# Shaping a helical minibinder against a PTS EIIA domain

The target is the EIIA type-1 domain of the glucoside-specific PTS EIICBA component from Staphylococcus carnosus.

Target sequence: DKVFSAKMMGDGIAIKPETGEVVAPFDGKVKMIFPTKHAIGLESKDGIELLIHFGLETVKLDGEGFEILVKENDNIVLGQPLMKVDLNYIKEHADDTITPIIITN

Starting binder, 76 residues: SEELRREFFQTSEVGLSIIQMKVHQLNVLREKLRAGDLSDATRGRFIAVAERARKSIGKLRQLAKDYRARRAAEQQ

Folding the sequences together gives this model.
């Protein structure tokens, strides 16, 4: 099982990932795949909009270390792989792997 | 708290990413309004959602501006 530590930050949490596997936290739809691939926007079947922002200072990596497994407007189900992240690359080239997961609506 | 959330959202690349996601949503809605042969009711709903997104973007940008000004003053 994956192990992480969580931090409550009002509208969301921050997780320190143990792996580079990012999976869907609910059934829903992919709303946006960022051009820099470090983040993905989702919407649940209940209308909750969510941003998963992998790591800090990862936008500057311009997609390096990230592999997107889904497309905008794809329907997704709980547990479905969304992206793969080279965690060691992020640790070496970004500020932190801590990953905010924020409700945006 | 709400202040911590605002600081986190507005002072980091995460806050800018949230704004970018909202701008993307607005652009998608605008394209649906241009392209669709929509009922009056559906068109009205899309317009309302678009206006809420626009207002949210404005509030987030203003909060980012206010936060940066506060931090600059605190560093004086």
């Amino acid at each position: 099982d994956k192990v992480f530590s969580a931090k409550m930050m009002g509208d969301g949490i921050a997780i320190k990932p143990e792996t580079g596997e990012v999976v869907a936290p609910f059934d829903g739809k992919v709303k946006m795949i960022f051009p820099t691939k470090h983040a993905i926007g989702l919407e649940s079947k209940d209308g909750i909009e969510l941003l998963i922002h992998f790591g800090l200072e990862t936008v500057k990596l311009d997609g390096e270390g990230f592999e997107i497994l889904v497309k905008e407007n794809d329907n997704i189900v709980l547990g479905q792989p969304l992206m793969k992240v080279d965690l060691n690359y992020i640790k070496e080239h970004a500020d932190d792997t801590i990953t905010p997961i924020i409700i945006t609506n | 708290s709400e202040e911590l959330r605002r600081e986190f959202f507005q002072t980091s690349e995460v806050g800018l990413s949230i704004i970018q996601m909202k701008v993307h949503q607005l652009n998608v809605l605008r394209e649906k309004l241009r392209a669709g042969d929509l009922s009056d009711a559906t068109r009205g709903r899309f317009i309302a959602v678009a206006e809420r997104a626009r207002k949210s973007i404005g509030k987030l940008r203003q909060l980012a501006k206010d936060y940066r000004a506060r931090r600059a003053a605190e560093q004086q």

The target's site combines nonpolar side chains (Met9, Met32, Phe34, Leu51, Ile102), histidines (His38, His53) and acidic groups (Glu43, Glu49, Glu57, Glu72, Asp95). All structures and effects described here come from computation, not from experiment.

Each step mutates the running best, initially the starting binder, which has no reliably modelled position on the target. Residues belong to the binder unless marked as the target's.

## Around the target's Met32

Step 1. What does His24 to Val do in helix 1?

Prediction: The mutation is computed to be favorable, and Val24 enters the running best. The binder now takes a defined position, with valine resting against target Met32. A small nonpolar group plausibly suits the methionine, though other side chains might too.

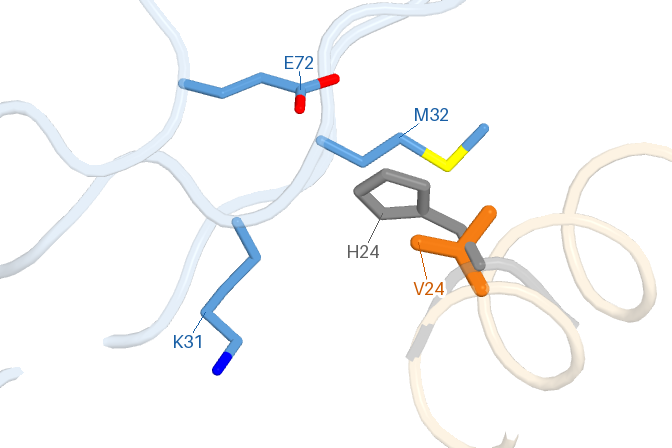
His24 to Val near target Lys31, Met32 and Glu72, with the old side chain gray, the new one orange and target residues blue. Only one of the repeated predictions is pictured each time, with dashes for its possible hydrogen bonds; the text counts only contacts that most of the models share.

Step 2. How do Gln10 to Leu and Val24 to Gln fare, both in helix 1?

Prediction: Predicted affinity decreases, and the pair is dropped. Gln10 hydrogen-bonds to target Glu57 and Asp95, which leucine's side chain cannot do, while Gln24 replaces the nonpolar partner of target Met32. The variant cannot be placed reliably, and either mutation could be responsible.

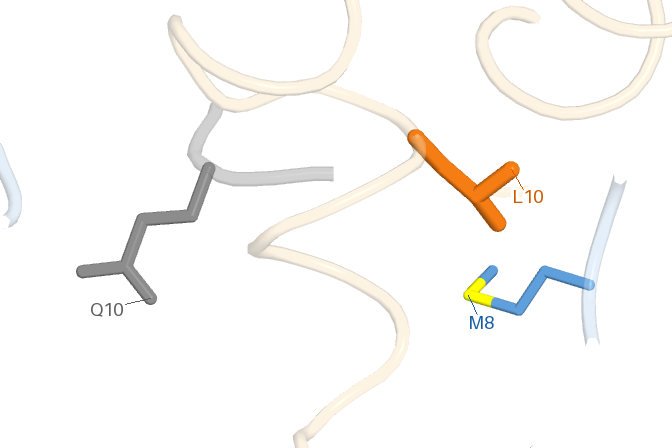
Gln10 to Leu with target Met8, the old binder overlaid on the new pose.

Step 3. What follows from Met21 to Leu alone?

Prediction: This is expected to be a weaker binder, so Met21 stays. From helix 1, methionine lies against target Met32, Gly41 and Leu51; with leucine, no dependable arrangement emerges. The branched side chain may fit less easily in this particular sequence.

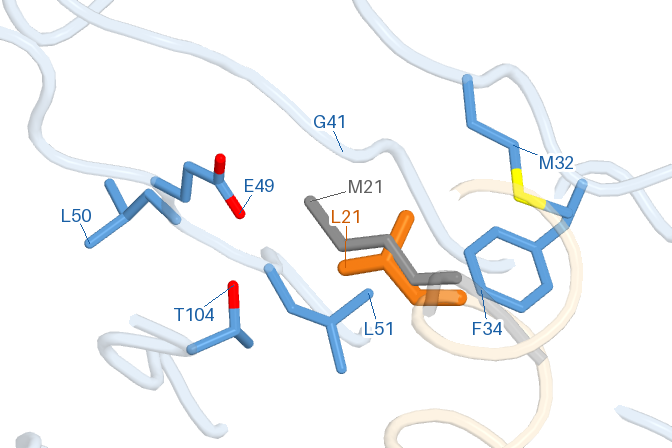
Met21 to Leu among target Met32, Phe34, Gly41, Leu51 and Thr104.

Step 4. What about Val24 to His, together with Arg52 to Asn in helix 2?

Prediction: The pair is predicted to stabilize the complex and is carried forward. His24 keeps the contact with target Met32 and adds a hydrogen bond to target Glu72. Asn52 only grazes target Asn105, against which arginine was packed. Elsewhere, Glu7 and Phe9 gain target Ser5 and Glu57 respectively, while Ile18 loses target Ile102.

This design differs from the start only at position 52, so asparagine is predicted to help when His24 is present. Its faint contact does not explain why.

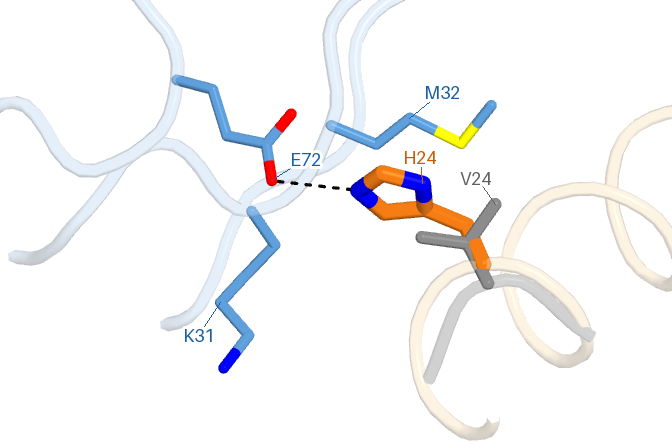
Val24 to His beside target Lys31, Met32 and Glu72.

## The target's Glu49 and its neighbors

Step 5. How does helix 1 respond to Gln20 to Val and Gln25 to Arg?

Prediction: Together they are computed to be unfavorable, and neither is kept. Val20 retains glutamine's contact with target Phe34 but loses target Met32. Arg25 turns a hydrogen bond with target Glu49 into a salt bridge, but also approaches the positive target Lys31. Repulsion may offset the new attraction.

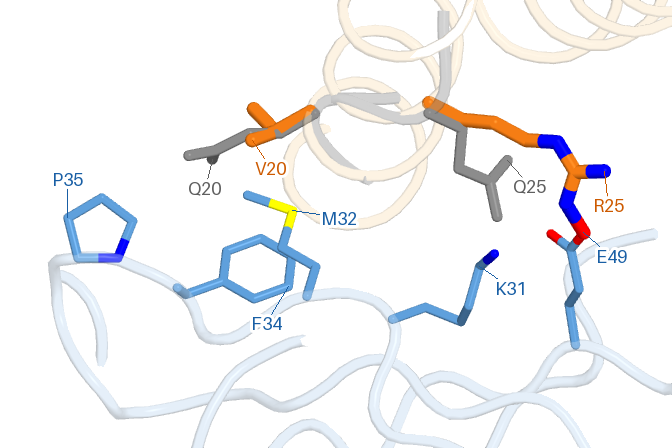
Gln20 to Val and Gln25 to Arg with target Lys31, Met32, Phe34 and Glu49.

Step 6. What comes of Thr11 to Ser, His24 to Asp and Arg45 to Asn?

Prediction: Predicted affinity decreases sharply, leaving the running best unchanged. Ser11 adds a hydrogen bond to target Ser5, which threonine simply touched. Asp24, however, loses the bond to target Glu72, a fellow acid, and Asn45 gives up helix 2's salt bridges to target Glu43 and Glu49. These losses probably outweigh the gains, which include a salt bridge from Arg6 to target Asp1.

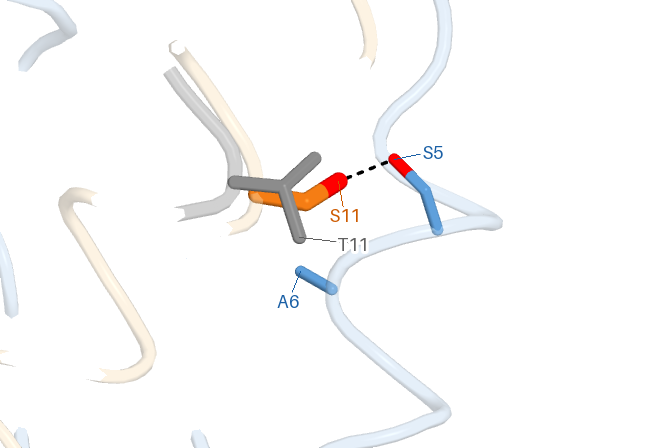
Thr11 to Ser beside target Ser5 and Ala6.

Step 7. What happens with Gly15 to Leu, Gln25 to Asn and Ser56 to Asp?

Prediction: The set is predicted to be strongly deleterious and is discarded. Gly15 and Ser56 both skim target Met9, so added bulk or charge may be hard to accommodate. Asn25 may be too short for glutamine's hydrogen bond to target Glu49. Without a trustworthy model of the variant, these remain inferences.

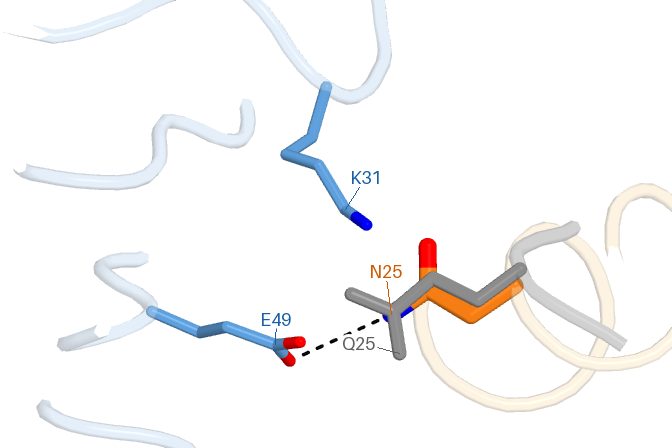
Gln25 to Asn with target Lys31 and Glu49.

## The target's histidines and Met9

Step 8. What is the effect of Ser17 to Trp, Gln20 to Phe and Ser56 to Val?

Prediction: A much weaker binder is expected, and it is set aside. Little Ser17 nestles against target Phe34 and hydrogen-bonds to target His38 and His53, where tryptophan probably cannot fit. The variant has no settled position, though, and the changes at Gln20 (against target Met32 and Phe34) and Ser56 (near target Met9) may contribute.

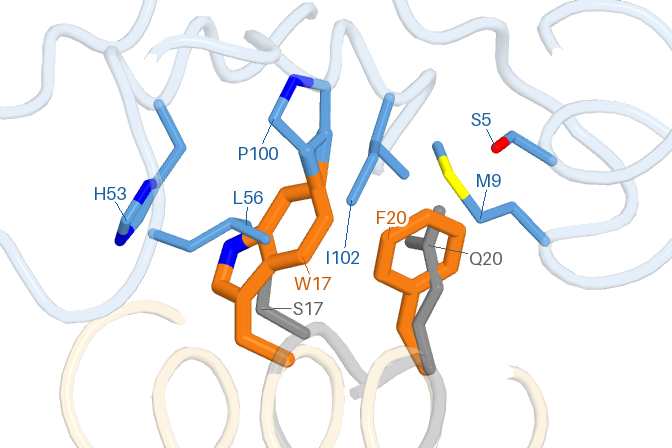
Ser17 to Trp and Gln20 to Phe with target Met9, His53, Leu56 and Ile102, the old binder overlaid on the new pose.

Step 9. How do Lys59 to Arg and Ala64 to Val fare in helix 2?

Prediction: They are predicted to destabilize the complex greatly, and both are dropped. Lys59 leans on target Met9, presumably through its hydrocarbon stretch, while Ala64 has no lasting target partner. These contacts do not explain why such modest mutations leave the binder's placement uncertain.

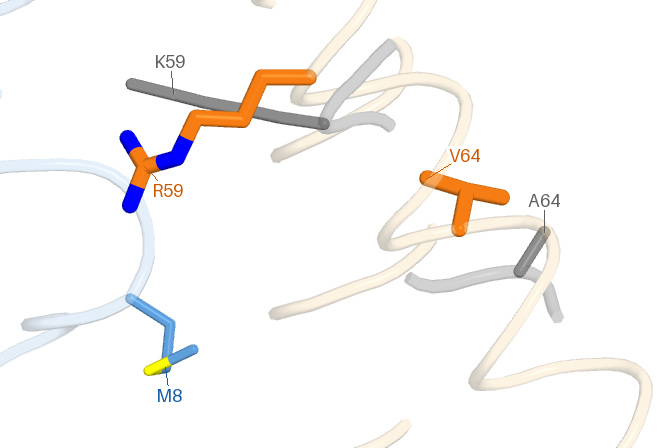
Lys59 to Arg and Ala64 to Val with target Met8, the old binder overlaid on the new pose.

Step 10. What about Lys22 to His, Gln25 to Asn and Lys59 to Arg?

Prediction: This combination is computed to be highly unfavorable, so the running best stands. Lys22 hydrogen-bonds to the backbone of target Thr104, Gln25 bonds to target Glu49, and Lys59 meets target Met9. Their replacements yield no credible complex. Asn25 and Arg59 each recur from earlier unfavorable sets, but neither has been tested alone.

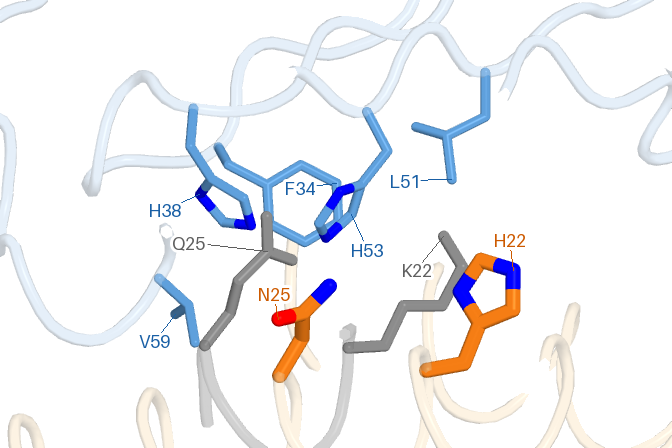
Gln25 to Asn and Lys22 to His with target Phe34, His38 and His53, the old binder overlaid on the new pose.

Step 11. What does Arg68 to Lys do in helix 2?

Prediction: It is predicted to be about neutral, and Arg68 stays. Neither side chain holds a contact with the target, and the charge is conserved, which likely explains the tolerance. A new hydrogen bond from Thr11 to target Ser5 brings no clear advantage.

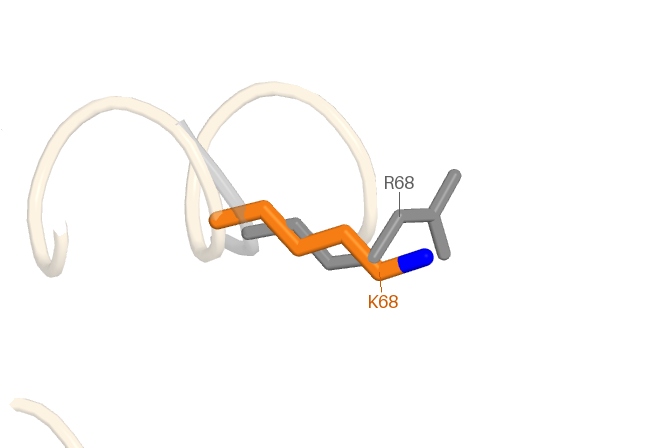
Arg68 to Lys, with no target residue near enough to draw.

## Along the target's Thr104

Step 12. What follows from Ile18 to Lys, Met21 to Leu and Lys22 to Tyr?

Prediction: Predicted affinity decreases steeply, and none is retained. Ile18 sits against target Met9 and Thr104, so lysine could bring a charge into a packed region. Met21's nonpolar contacts and Lys22's backbone hydrogen bond are also at stake. The variant's placement is too uncertain to trace new contacts.

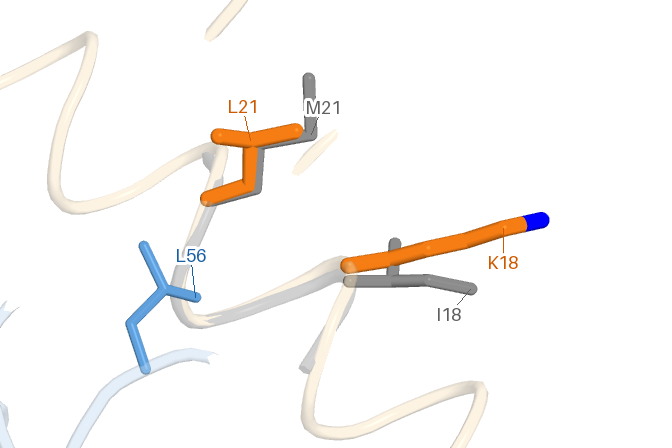
Met21 to Leu and Ile18 to Lys with target Leu56, the old binder overlaid on the new pose.

Step 13. What follows from Met21 to Leu, Lys22 to His and Asn27 to Arg?

Prediction: The trio is predicted to be beneficial and joins the running best. Leu21 keeps methionine's contacts with target Met32, Gly41 and Leu51 and adds target Thr104. His22 preserves the hydrogen bond to that threonine's backbone, while Arg27, like asparagine, has no persistent partner. Val14 and Ile18 gain target Pro100 and Ile102 respectively, suggesting that helix 1 sits more snugly.

Leu21 alone is computed to be unfavorable in step 3, so its effect appears to depend on the surrounding sequence. No single mutation can take the credit.

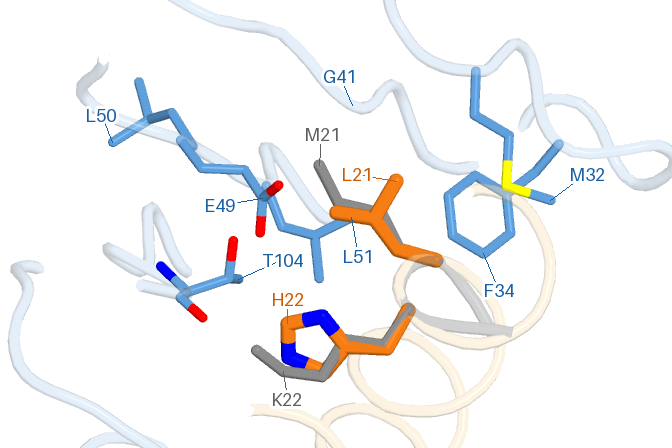
Met21 to Leu and Lys22 to His among target Met32, Gly41, Leu51 and Thr104.

## The flanks, from the target's Met9 to Glu57

Step 14. How do Gln20 to Tyr, His22 to Thr and Lys59 to Val fare?

Prediction: The variant is expected to be a far weaker binder and is not adopted. No convincing binding mode emerges. Tyrosine may crowd target Met32 and Phe34, where glutamine fits, while the shorter Thr22 and Val59 may not reach target Thr104 and Met9.

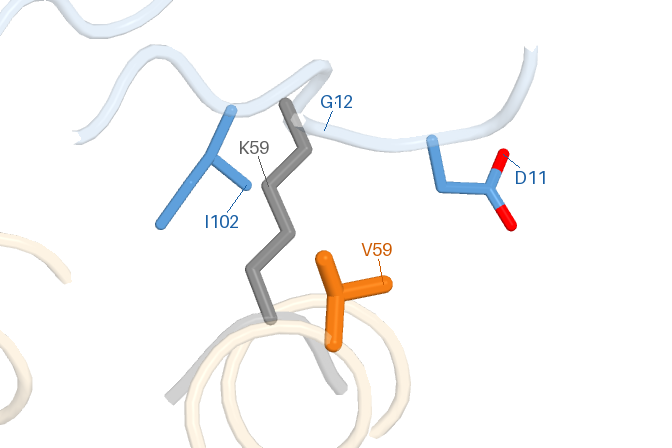
Lys59 to Val with target Asp11, Gly12 and Ile102, the old binder overlaid on the new pose.

Step 15. What comes of Arg6 to Asn, Val28 to Lys and Lys59 to Asp?

Prediction: These are predicted to destabilize the complex severely, and the running best holds. Arg6 lightly brushes target Glu57 and Asp95, as Val28 does target Glu72. Removing a positive charge near acids, or putting a short carboxylate beside target Met9, could explain why the binder no longer docks reliably.

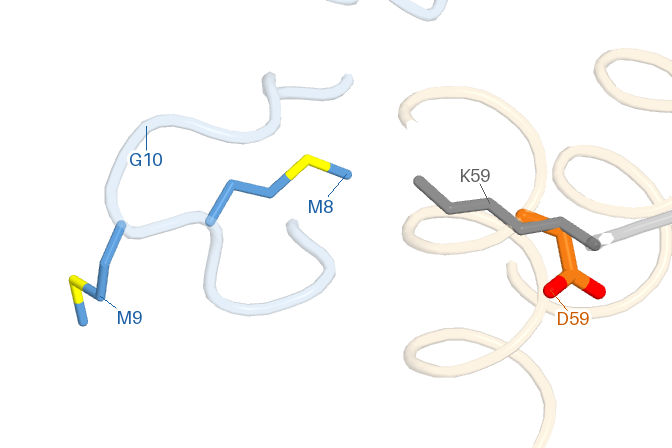
Lys59 to Asp with target Met8, Met9 and Gly10.

Step 16. What happens with Gln10 to His, Thr11 to Lys and His24 to Met?

Prediction: The set is computed to be very unfavorable and is rejected. His10 may not reproduce glutamine's bonds to target Glu57 and Asp95. Lys11 adds bulk where threonine skims target Ser5, Ala6 and Met9, and Met24 cannot donate histidine's hydrogen bond to target Glu72. The new geometry is uncertain, and the three effects cannot be separated.

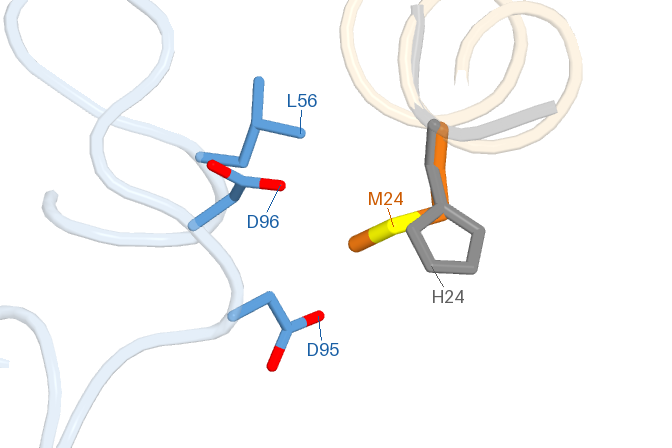
His24 to Met with target Leu56, Asp95 and Asp96, the old binder overlaid on the new pose.

## The whole interface

The overall best comes from step 13 and differs from the start by Met21 to Leu, Lys22 to His, Asn27 to Arg and Arg52 to Asn. It is expected to be a far stronger binder than the start, although its interface is modelled with only moderate confidence.

Final sequence: SEELRREFFQTSEVGLSIIQLHVHQLRVLREKLRAGDLSDATRGRFIAVAENARKSIGKLRQLAKDYRARRAAEQQ

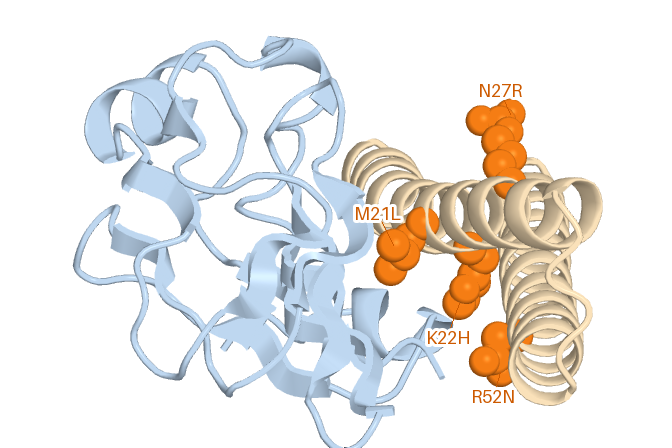
The final complex, with the target pale blue, the binder pale orange and side chains that differ from the start as orange spheres.

The predictions favor a binder whose helix 1 carries most of the interface. Nonpolar Val14, Ile18 and Leu21 cover the target's hydrophobic surface, while small, polar Ser17 bonds to its histidines and Glu13 bonds to target His53 and the backbone of target residues 57 to 59. Around them, the favored design keeps Gln20 against target Met32 and Phe34, and hydrogen-bond donors at positions 10, 22, 24 and 25. Helix 2 contributes a positive Arg45 for target Glu43 and Glu49, a neutral Asn52 beside target Asn105, and the long Lys59 against target Met9.

The predictions disfavor bulk at positions 15 and 17, charge at 18, an acid at 24, and replacement of Gln10, Gln20, Gln25, Arg45 or Lys59. These cautions come from combined mutations, so each is tentative for any one position.